# Designing a nanobody against osmotically inducible protein C

The target was osmotically inducible protein C from Bacillales, and the binder was a nanobody (VHH). All structures and binding changes described here were predicted by computation, and none was observed experimentally.

Target sequence, possibly a single domain of the protein: MKDIGYTIDLPYGKLDISGDESAGFRPFQLLVSSIAVCSGGVFRNILDKKRISYKSINIEADVVRNEANVNEVTAVYLTFVIEGAQANVEKLEKALQLATKNCPIVQSVNKSINITETIKMI

Starting nanobody: EVQLVESGGGLVQPGGSLRLSCAASGFTISSYGMSWVRQAPGKGLEWIGRIYINGNTSYNPSLQSLVTISRDNSKNTLYLQMNSLRAEDTATYYCARIESFGDSPDYWGQGTTVTVSS

Here is the predicted structure of the unmutated complex.
Amino acid sequence: MKDIGYTIDLPYGKLDISGDESAGFRPFQLLVSSIAVCSGGVFRNILDKKRISYKSINIEADVVRNEANVNEVTAVYLTFVIEGAQANVEKLEKALQLATKNCPIVQSVNKSINITETIKMI
Amino acid sequence: EVQLVESGGGLVQPGGSLRLSCAASGFTISSYGMSWVRQAPGKGLEWIGRIYINGNTSYNPSLQSLVTISRDNSKNTLYLQMNSLRAEDTATYYCARIESFGDSPDYWGQGTTVTVSS
């Protein structure tokens, strides 16, 4: 084990975290992942309640880091790639907007990080 | 299969302009950050710039006045416009896709060679 990271013991399992990706998950990627998954989880729940069928949802993220201020994360651009959705893009976008408003993680960070979400239907 | 294919390189005179293309297949370029990088003969890699999925760009400050990155989403193609070329811009130019959730390239093209000479 290298002395270049930390381990967090959580109920689901251990989480190795490090700025060196060979030794653990990088902190900024965990931040971005938590933003994406929070929105995604709420989004999926909204689609289920509206009985909108789909084959799969995958999330892509493009991350803006500011080198001038210690590589802080200043923006996260999320794309929700939806396969086989039984709804038009406008309905899916409305559902995603609602998910964003009800995502605790997005609401916790959106004053400091510009977060946008878009739908891509395939 | 993810593929990136650069084209548009060749011989150009000093002071000239050139537009390089990077045709992407196996993914949609508007869903990923994309970057241009170059390598002059016998030198290391030099970052040129990056385009984000929202269309915003970021450039190497030393090259900012000379280059413009753009894309055509309908053609799934990334572009690098270079102006006022000098002999020092002779290099192999690569396009690269930026890892989702990350800040590093995950796929590279094979490159296209630009030679600036009279």

Numbering runs sequentially along each chain, without an antibody scheme. The site on the target combined a helical patch (Phe28, Gln29, Val32, Ser33, Ala36), loop residue Arg26 and a surface of strands. One strand, from Ile59 to Arg65, carried acidic Glu60 and Asp62, and others supplied Tyr77, Thr79, Val81 and Lys120.

Each variant was built on the best design so far, called the parent, which was initially the starting nanobody.

## The CDR2 flank and the CDR3 tip

Changing binder serine 58 to asparagine left predicted binding essentially unchanged. Neither polar side chain made a lasting target contact from this CDR2 position, which probably explains the tolerance. The substitution was not kept.

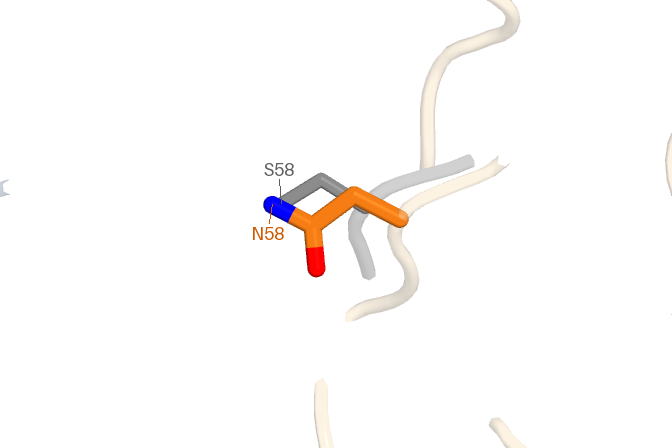
Serine 58 to asparagine, with the old side chain gray and the new one orange; target residues, blue in close-ups, are too distant to appear here. Each close-up shows one of several predicted models, with close polar atoms joined by dashes; the discussion ignores those that don't recur across predictions.

Substituting glycine 102 to alanine in CDR3 was predicted to diminish binding sharply. The glycine had only brushed target Phe28, Gln29 and Val63, yet the variant could not be placed reliably on the target and was dropped. There may be no room for a methyl group, or the loop may need a backbone shape that favors glycine.

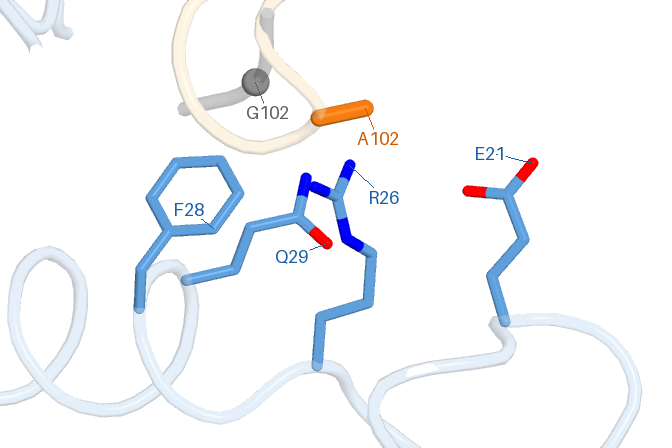
Glycine 102 to alanine, overlaid on the parent's pose beside target Glu21, Arg26, Phe28 and Gln29.

A variant combining arginine 50 to tyrosine, isoleucine 53 to methionine and phenylalanine 101 to tryptophan was predicted to bind far more weakly and was discarded. In the parent's CDR2, Arg50 formed a salt bridge with target Asp62, and Ile53 rested against target Asp62 and Tyr77. In CDR3, Phe101 lay between the target's helix (Val32, Ser33, Ala36) and strand (Ile59 to Ala61). Lost charge pairing or an oversized ring could have been responsible, but no trustworthy complex emerged to distinguish them.

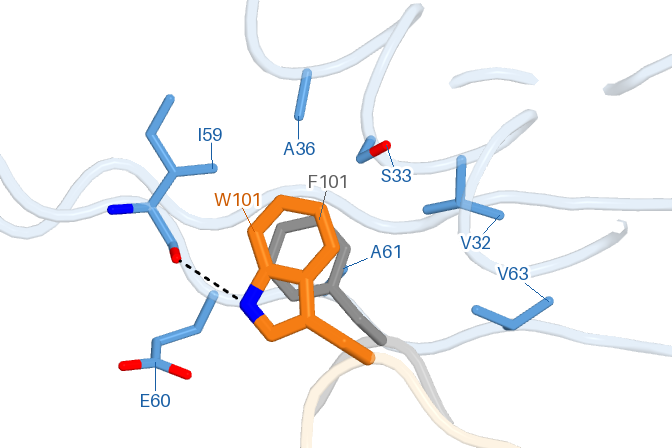
Phenylalanine 101 to tryptophan among target residues including Val32, Ser33, Ala36 and Ala61.

Predicted binding stayed about the same when glutamate 99 was changed to valine. This CDR3 glutamate had grazed target Gln29 and Ala61, whereas valine made no persistent contact. Binder Ser100 also lost its hydrogen bond to target Glu60, at no evident net cost. The parent was retained.

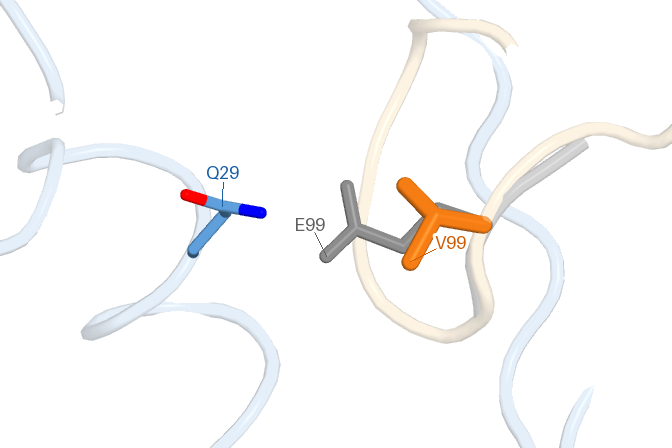
Glutamate 99 to valine near target Gln29.

## The loops over the target's strands

Isoleucine 53 to tyrosine greatly reduced predicted binding and was rejected. Isoleucine had fitted against target Asp62 and Tyr77 while its backbone hydrogen-bonded to Asp62. The variant had no dependable placement, perhaps because the larger, rigid ring crowded this close approach to the strands.

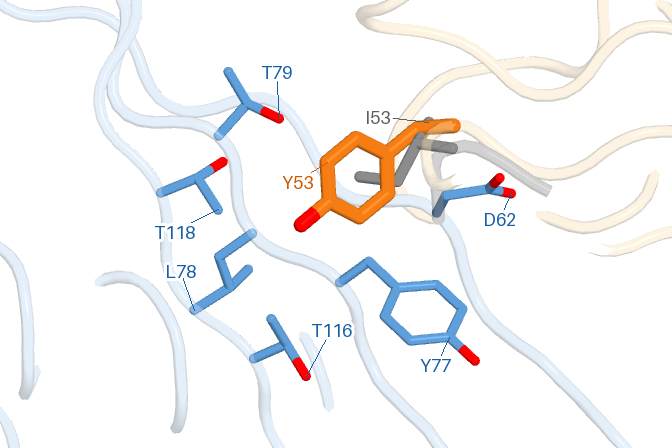
Isoleucine 53 to tyrosine, with target residues including Asp62, Tyr77 and Thr79.

Together, serine 31 to tyrosine, arginine 50 to isoleucine and serine 100 to leucine were predicted to diminish binding severely. In the parent, CDR1 Ser31 skimmed target Glu60, Thr79 and Lys120, while CDR3 Ser100 hydrogen-bonded to target Glu60 and the backbone of Ala61. Hydrocarbon side chains could reproduce neither those bonds nor the salt bridge of binder Arg50, a plausible reason why no convincing complex formed. None of the substitutions was kept.

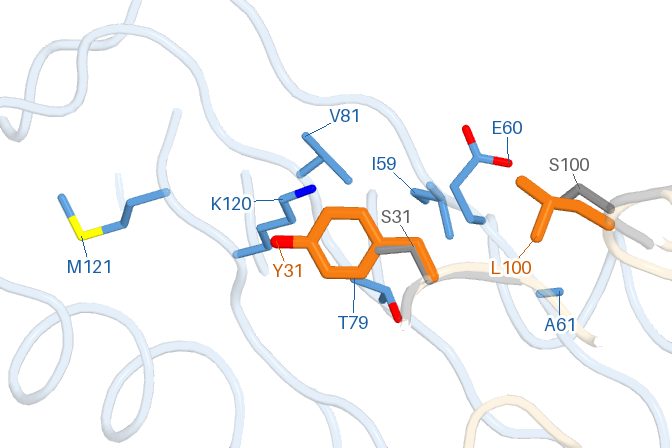
Serine 31 to tyrosine and serine 100 to leucine, overlaid on the parent's pose near target Glu60, Ala61, Thr79 and Lys120.

Isoleucine 29 to valine, glycine 33 to serine and glutamate 99 to alanine jointly left predicted binding about level, so the parent stood. In CDR1, position 29 still had no stable target contact, and position 33 still only brushed target Asp62. Ala99 gave up glutamate's faint contacts. Elsewhere, binder Thr28 and Ile53 lost their packing against target Lys120 and Tyr77, respectively, and binder Tyr32 lost its hydrogen bond to target Glu60, suggesting some slack in these interactions.

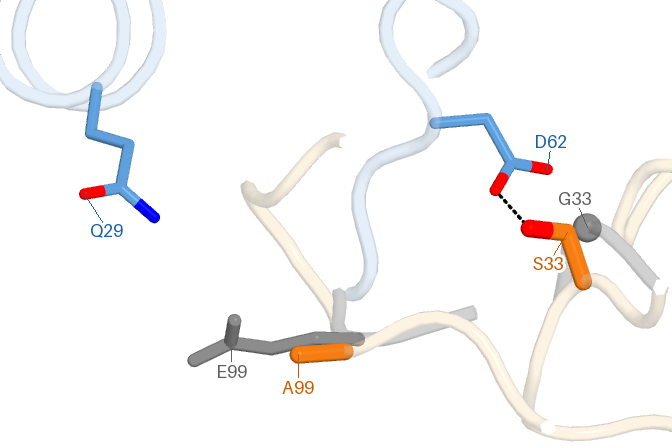
Glycine 33 to serine and glutamate 99 to alanine, with target Gln29 and Asp62.

## The groove between helix and strand

With serine 31 to arginine, isoleucine 53 to leucine and phenylalanine 101 to tyrosine, the nanobody was predicted to bind much more weakly. Its position on the target became uncertain, and it was set aside. Tyrosine would push a hydroxyl into the partly nonpolar groove that held binder Phe101, and leucine would reshape the contact with target Tyr77, but no substitution was isolated as the cause.

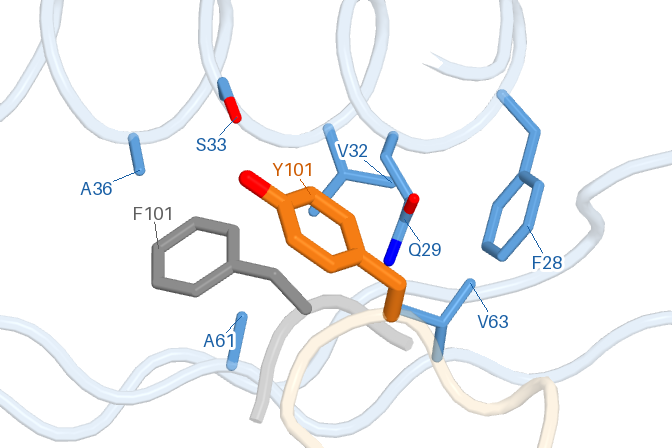
Phenylalanine 101 to tyrosine, overlaid on the parent's pose near target Val32, Ser33, Ala36 and Ala61.

On its own, phenylalanine 101 to glycine caused a large reduction in predicted binding and was not adopted. Besides filling the groove, the parent residue had made backbone hydrogen bonds to target Gln29 and Ala61. Glycine could in principle keep those, so the lack of a credible complex suggested that the ring mattered, either for packing or for steadying the loop.

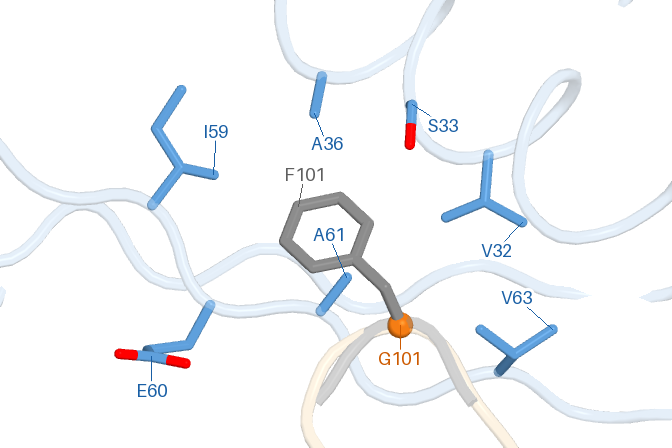
Phenylalanine 101 to glycine, overlaid on the parent's pose beside target Val32, Ala36, Ile59 and Ala61.

Phenylalanine 101 to serine was also predicted to weaken binding greatly. Serine is less flexible than glycine but likewise gave no well-defined complex, pointing to lost hydrophobic bulk more than to loop flexibility. Phenylalanine stayed.

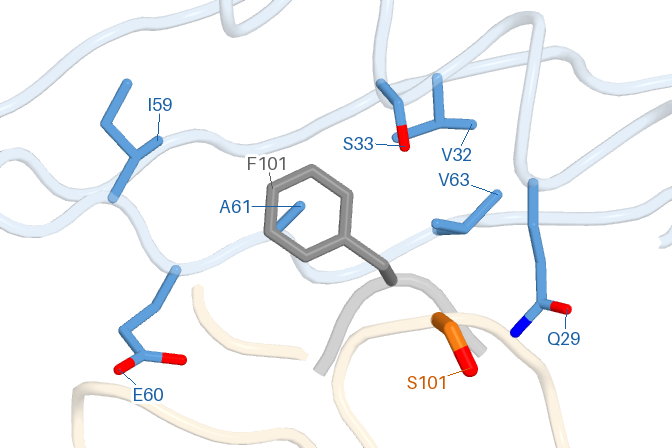
Phenylalanine 101 to serine, overlaid on the parent's pose beside target Gln29, Val32, Ser33 and Ala61.

## The polar surroundings of the groove

Predicted binding fell steeply for a variant carrying serine 100 to arginine, phenylalanine 101 to methionine and aspartate 103 to arginine. In the parent's CDR3, Asp103 formed salt bridges with target Arg26 and Arg65 and leaned on target Phe28. Reversing its charge probably introduced repulsion, while the aromatic ring was lost as well. The variant had no reliable binding geometry and was dropped.

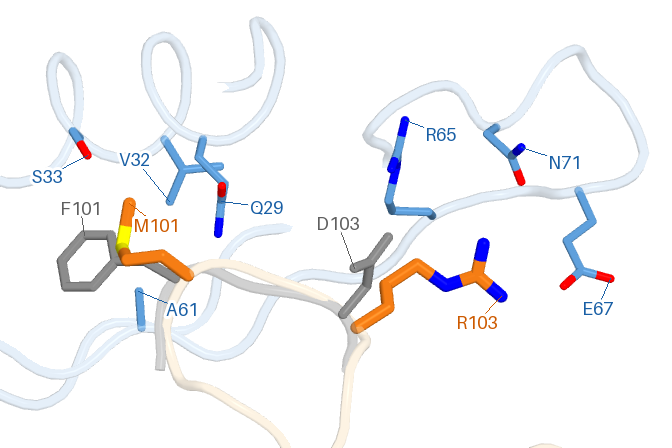
Phenylalanine 101 to methionine and aspartate 103 to arginine, overlaid on the parent's pose near target Val32, Ala61 and Arg65.

Serine 31 to arginine, serine 100 to valine and aspartate 103 to arginine were together predicted to diminish binding heavily. Although binder Phe101 remained, the variant could not be positioned with confidence. Losing the Ser100 hydroxyl and the Asp103 charge pairing may have outweighed what the ring offered. The parent was kept.

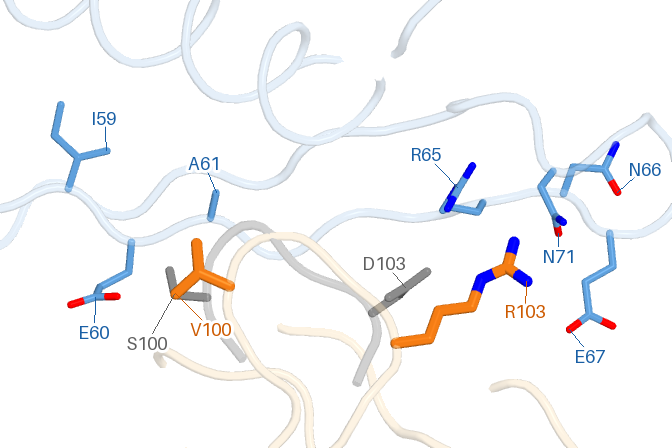
Aspartate 103 to arginine and serine 100 to valine, overlaid on the parent's pose near target Glu60, Ala61 and Arg65.

A variant with serine 31 to arginine, tyrosine 32 to serine and arginine 50 to asparagine was predicted to bind far more weakly and went no further. Binder Tyr32 had both packed against and hydrogen-bonded to target Glu60, and binder Arg50 had reached target Asp62 and the backbone of Val63. Their shorter replacements probably could not span those distances, though the modelled complex was too uncertain to confirm it.

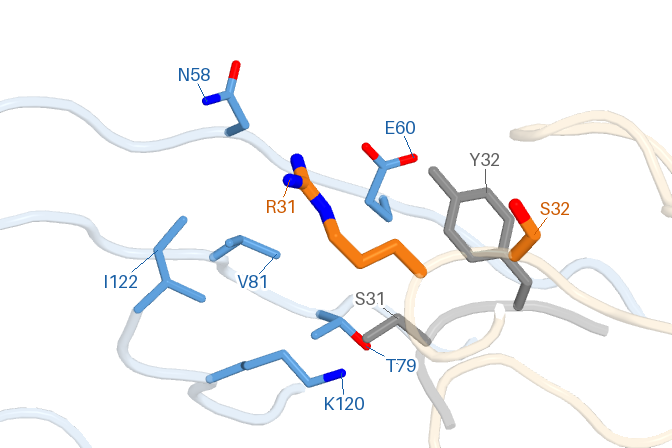
Serine 31 to arginine and tyrosine 32 to serine, with target residues including Glu60, Thr79, Val81 and Lys120.

Combining serine 58 to asparagine, glutamate 99 to aspartate and phenylalanine 101 to tryptophan strongly reduced predicted binding. No clear binding mode remained, and the variant was discarded. Asn58 had been tolerated alone, so suspicion fell on CDR3, where tryptophan may have overfilled the groove or aspartate disturbed the loop.

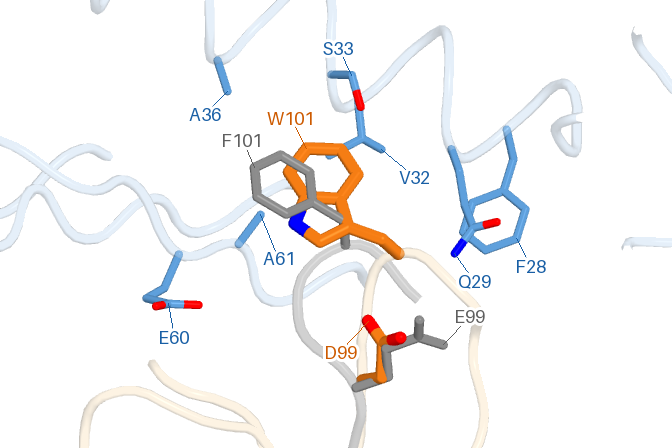
Phenylalanine 101 to tryptophan and glutamate 99 to aspartate, overlaid on the parent's pose near target Gln29, Val32, Ala36 and Ala61.

Glutamate 99 to aspartate alone was predicted to diminish binding drastically, leaving no dependable complex, and was not kept. Glutamate's marginal contacts did not explain this. Since valine and alanine had been tolerated, a charge held closer to the backbone may have been the problem.

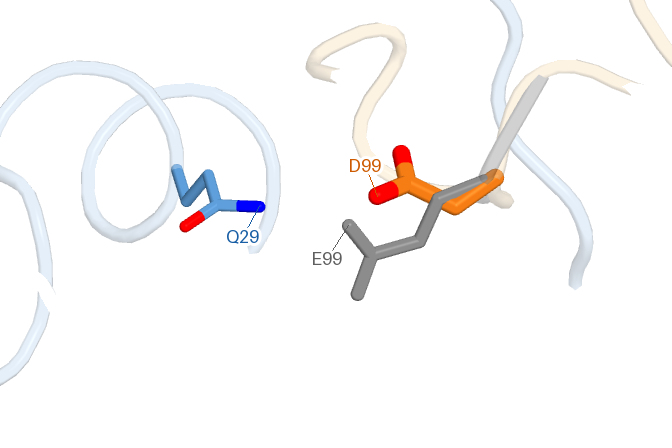
Glutamate 99 to aspartate, overlaid on the parent's pose beside target Gln29.

Much weaker binding was predicted for serine 100 to methionine, phenylalanine 101 to asparagine and aspartate 103 to glutamine together. These removed the hydroxyl that bonded to target Glu60, the ring in the groove and the charge facing target Arg26 and Arg65. Any of those losses could have left the nanobody without a settled position, and the parent remained.

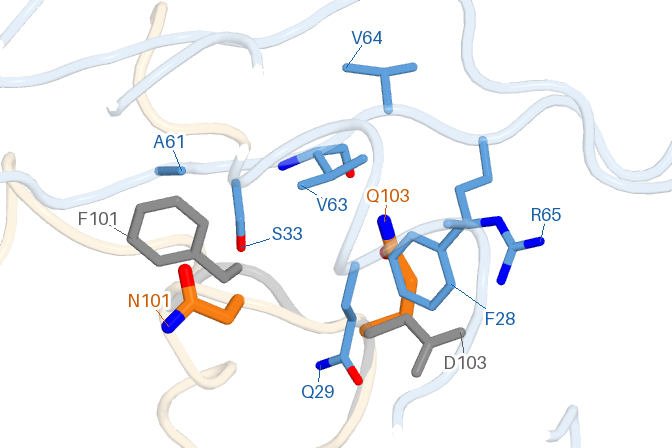
Phenylalanine 101 to asparagine and aspartate 103 to glutamine, overlaid on the parent's pose near target Phe28, Gln29, Ala61 and Arg65.

## The strand surface around target Glu60 and Asp62

Isoleucine 53 to arginine was predicted to boost binding, and this variant became the parent. Arginine kept the backbone hydrogen bond to target Asp62 and traded packing against target Tyr77 for salt bridges with Glu60 and Asp62. A flexible, positive side chain plausibly suited this acidic patch.

Nearby, binder Ser31 gained a hydrogen bond to target Lys120, and binder Asn56 gained packing and a hydrogen bond with target Tyr77. Binder Thr28 lost its packing, and binder Tyr32 and Asn54 lost hydrogen bonds to target Glu60 and Tyr77, respectively.

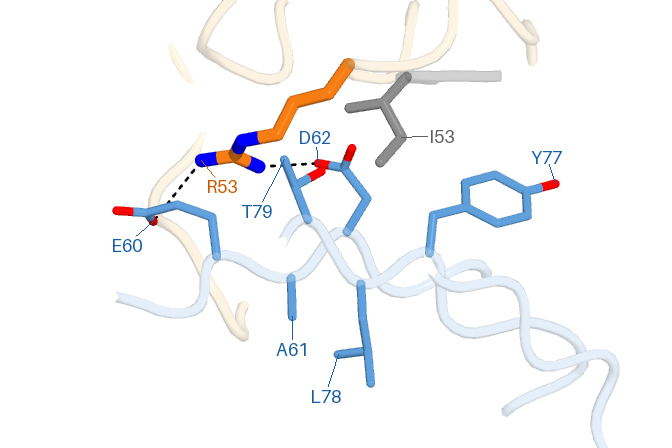
Isoleucine 53 to arginine, with target residues including Glu60, Asp62 and Tyr77.

Isoleucine 29 to phenylalanine, arginine 53 back to isoleucine and glutamate 99 to alanine together improved predicted binding over the new parent and were carried forward. Ile53 gave up the salt bridges and returned to target Tyr77. In this parent, binder Glu99 had sat near the like-charged target Glu21, whereas neutral Ala99 merely grazed target Ala61. Phe29 made no sustained target contact, but binder Thr28 again met target Lys120, and binder Ser31 settled against target Glu60 and Thr79. Hydrogen bonds from binder Ser31, Arg50 and Asn56 were lost.

Phe29 may have reshaped CDR1 while Ala99 relieved repulsion. Neither could be credited individually, particularly as earlier variants lacking the charge at position 99 had shown no predicted gain.

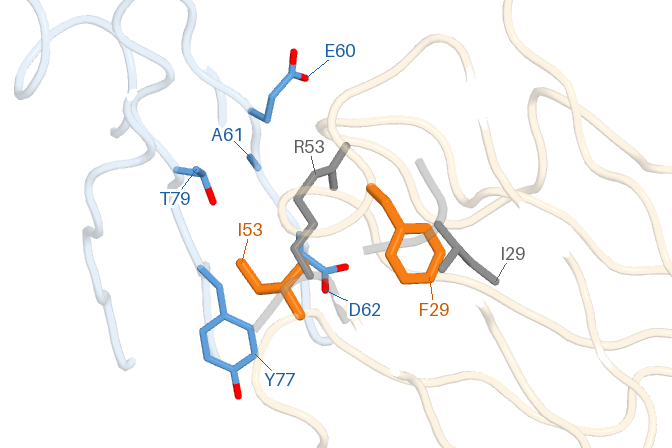
Arginine 53 to isoleucine and isoleucine 29 to phenylalanine, with target Glu60, Ala61, Asp62, Tyr77 and Thr79.

## The interface as a whole

That variant was the best design overall: EVQLVESGGGLVQPGGSLRLSCAASGFTFSSYGMSWVRQAPGKGLEWIGRIYINGNTSYNPSLQSLVTISRDNSKNTLYLQMNSLRAEDTATYYCARIASFGDSPDYWGQGTTVTVSS

It differed from the start only by isoleucine 29 to phenylalanine and glutamate 99 to alanine. It was predicted to bind far more tightly than the starting nanobody, with moderate confidence in the modelled interface.

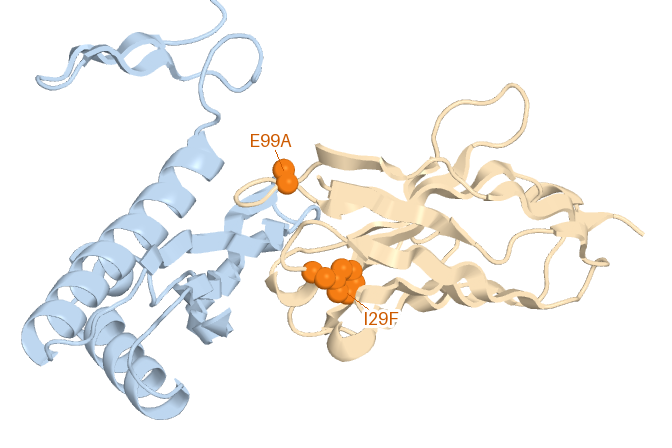
The final complex, with the target pale blue, the binder pale orange and side chains that differ from the start as orange spheres.

The predictions favored a CDR3 with phenylalanine at 101 in the groove and glycine at 102. They also supported a small hydrogen-bonding residue at 100 and an acid at 103 facing target Arg26 and Arg65, although those positions were changed only in combinations. Across the strands, the favored design paired binder Tyr32 with target Glu60, binder Arg50 with target Asp62, and binder Tyr52 and Asn54 with target Tyr77. Binder position 53 accepted isoleucine for packing or arginine for salt bridges, and the best prediction combined isoleucine there with Phe29 and Ala99.

In the binder, the predictions argued against small residues at 101, alanine at 102, tyrosine at 53 and aspartate at 99. Less directly, they disfavored larger rings at 101, bulky residues at 31, a positive charge at 103 and the loss of Arg50.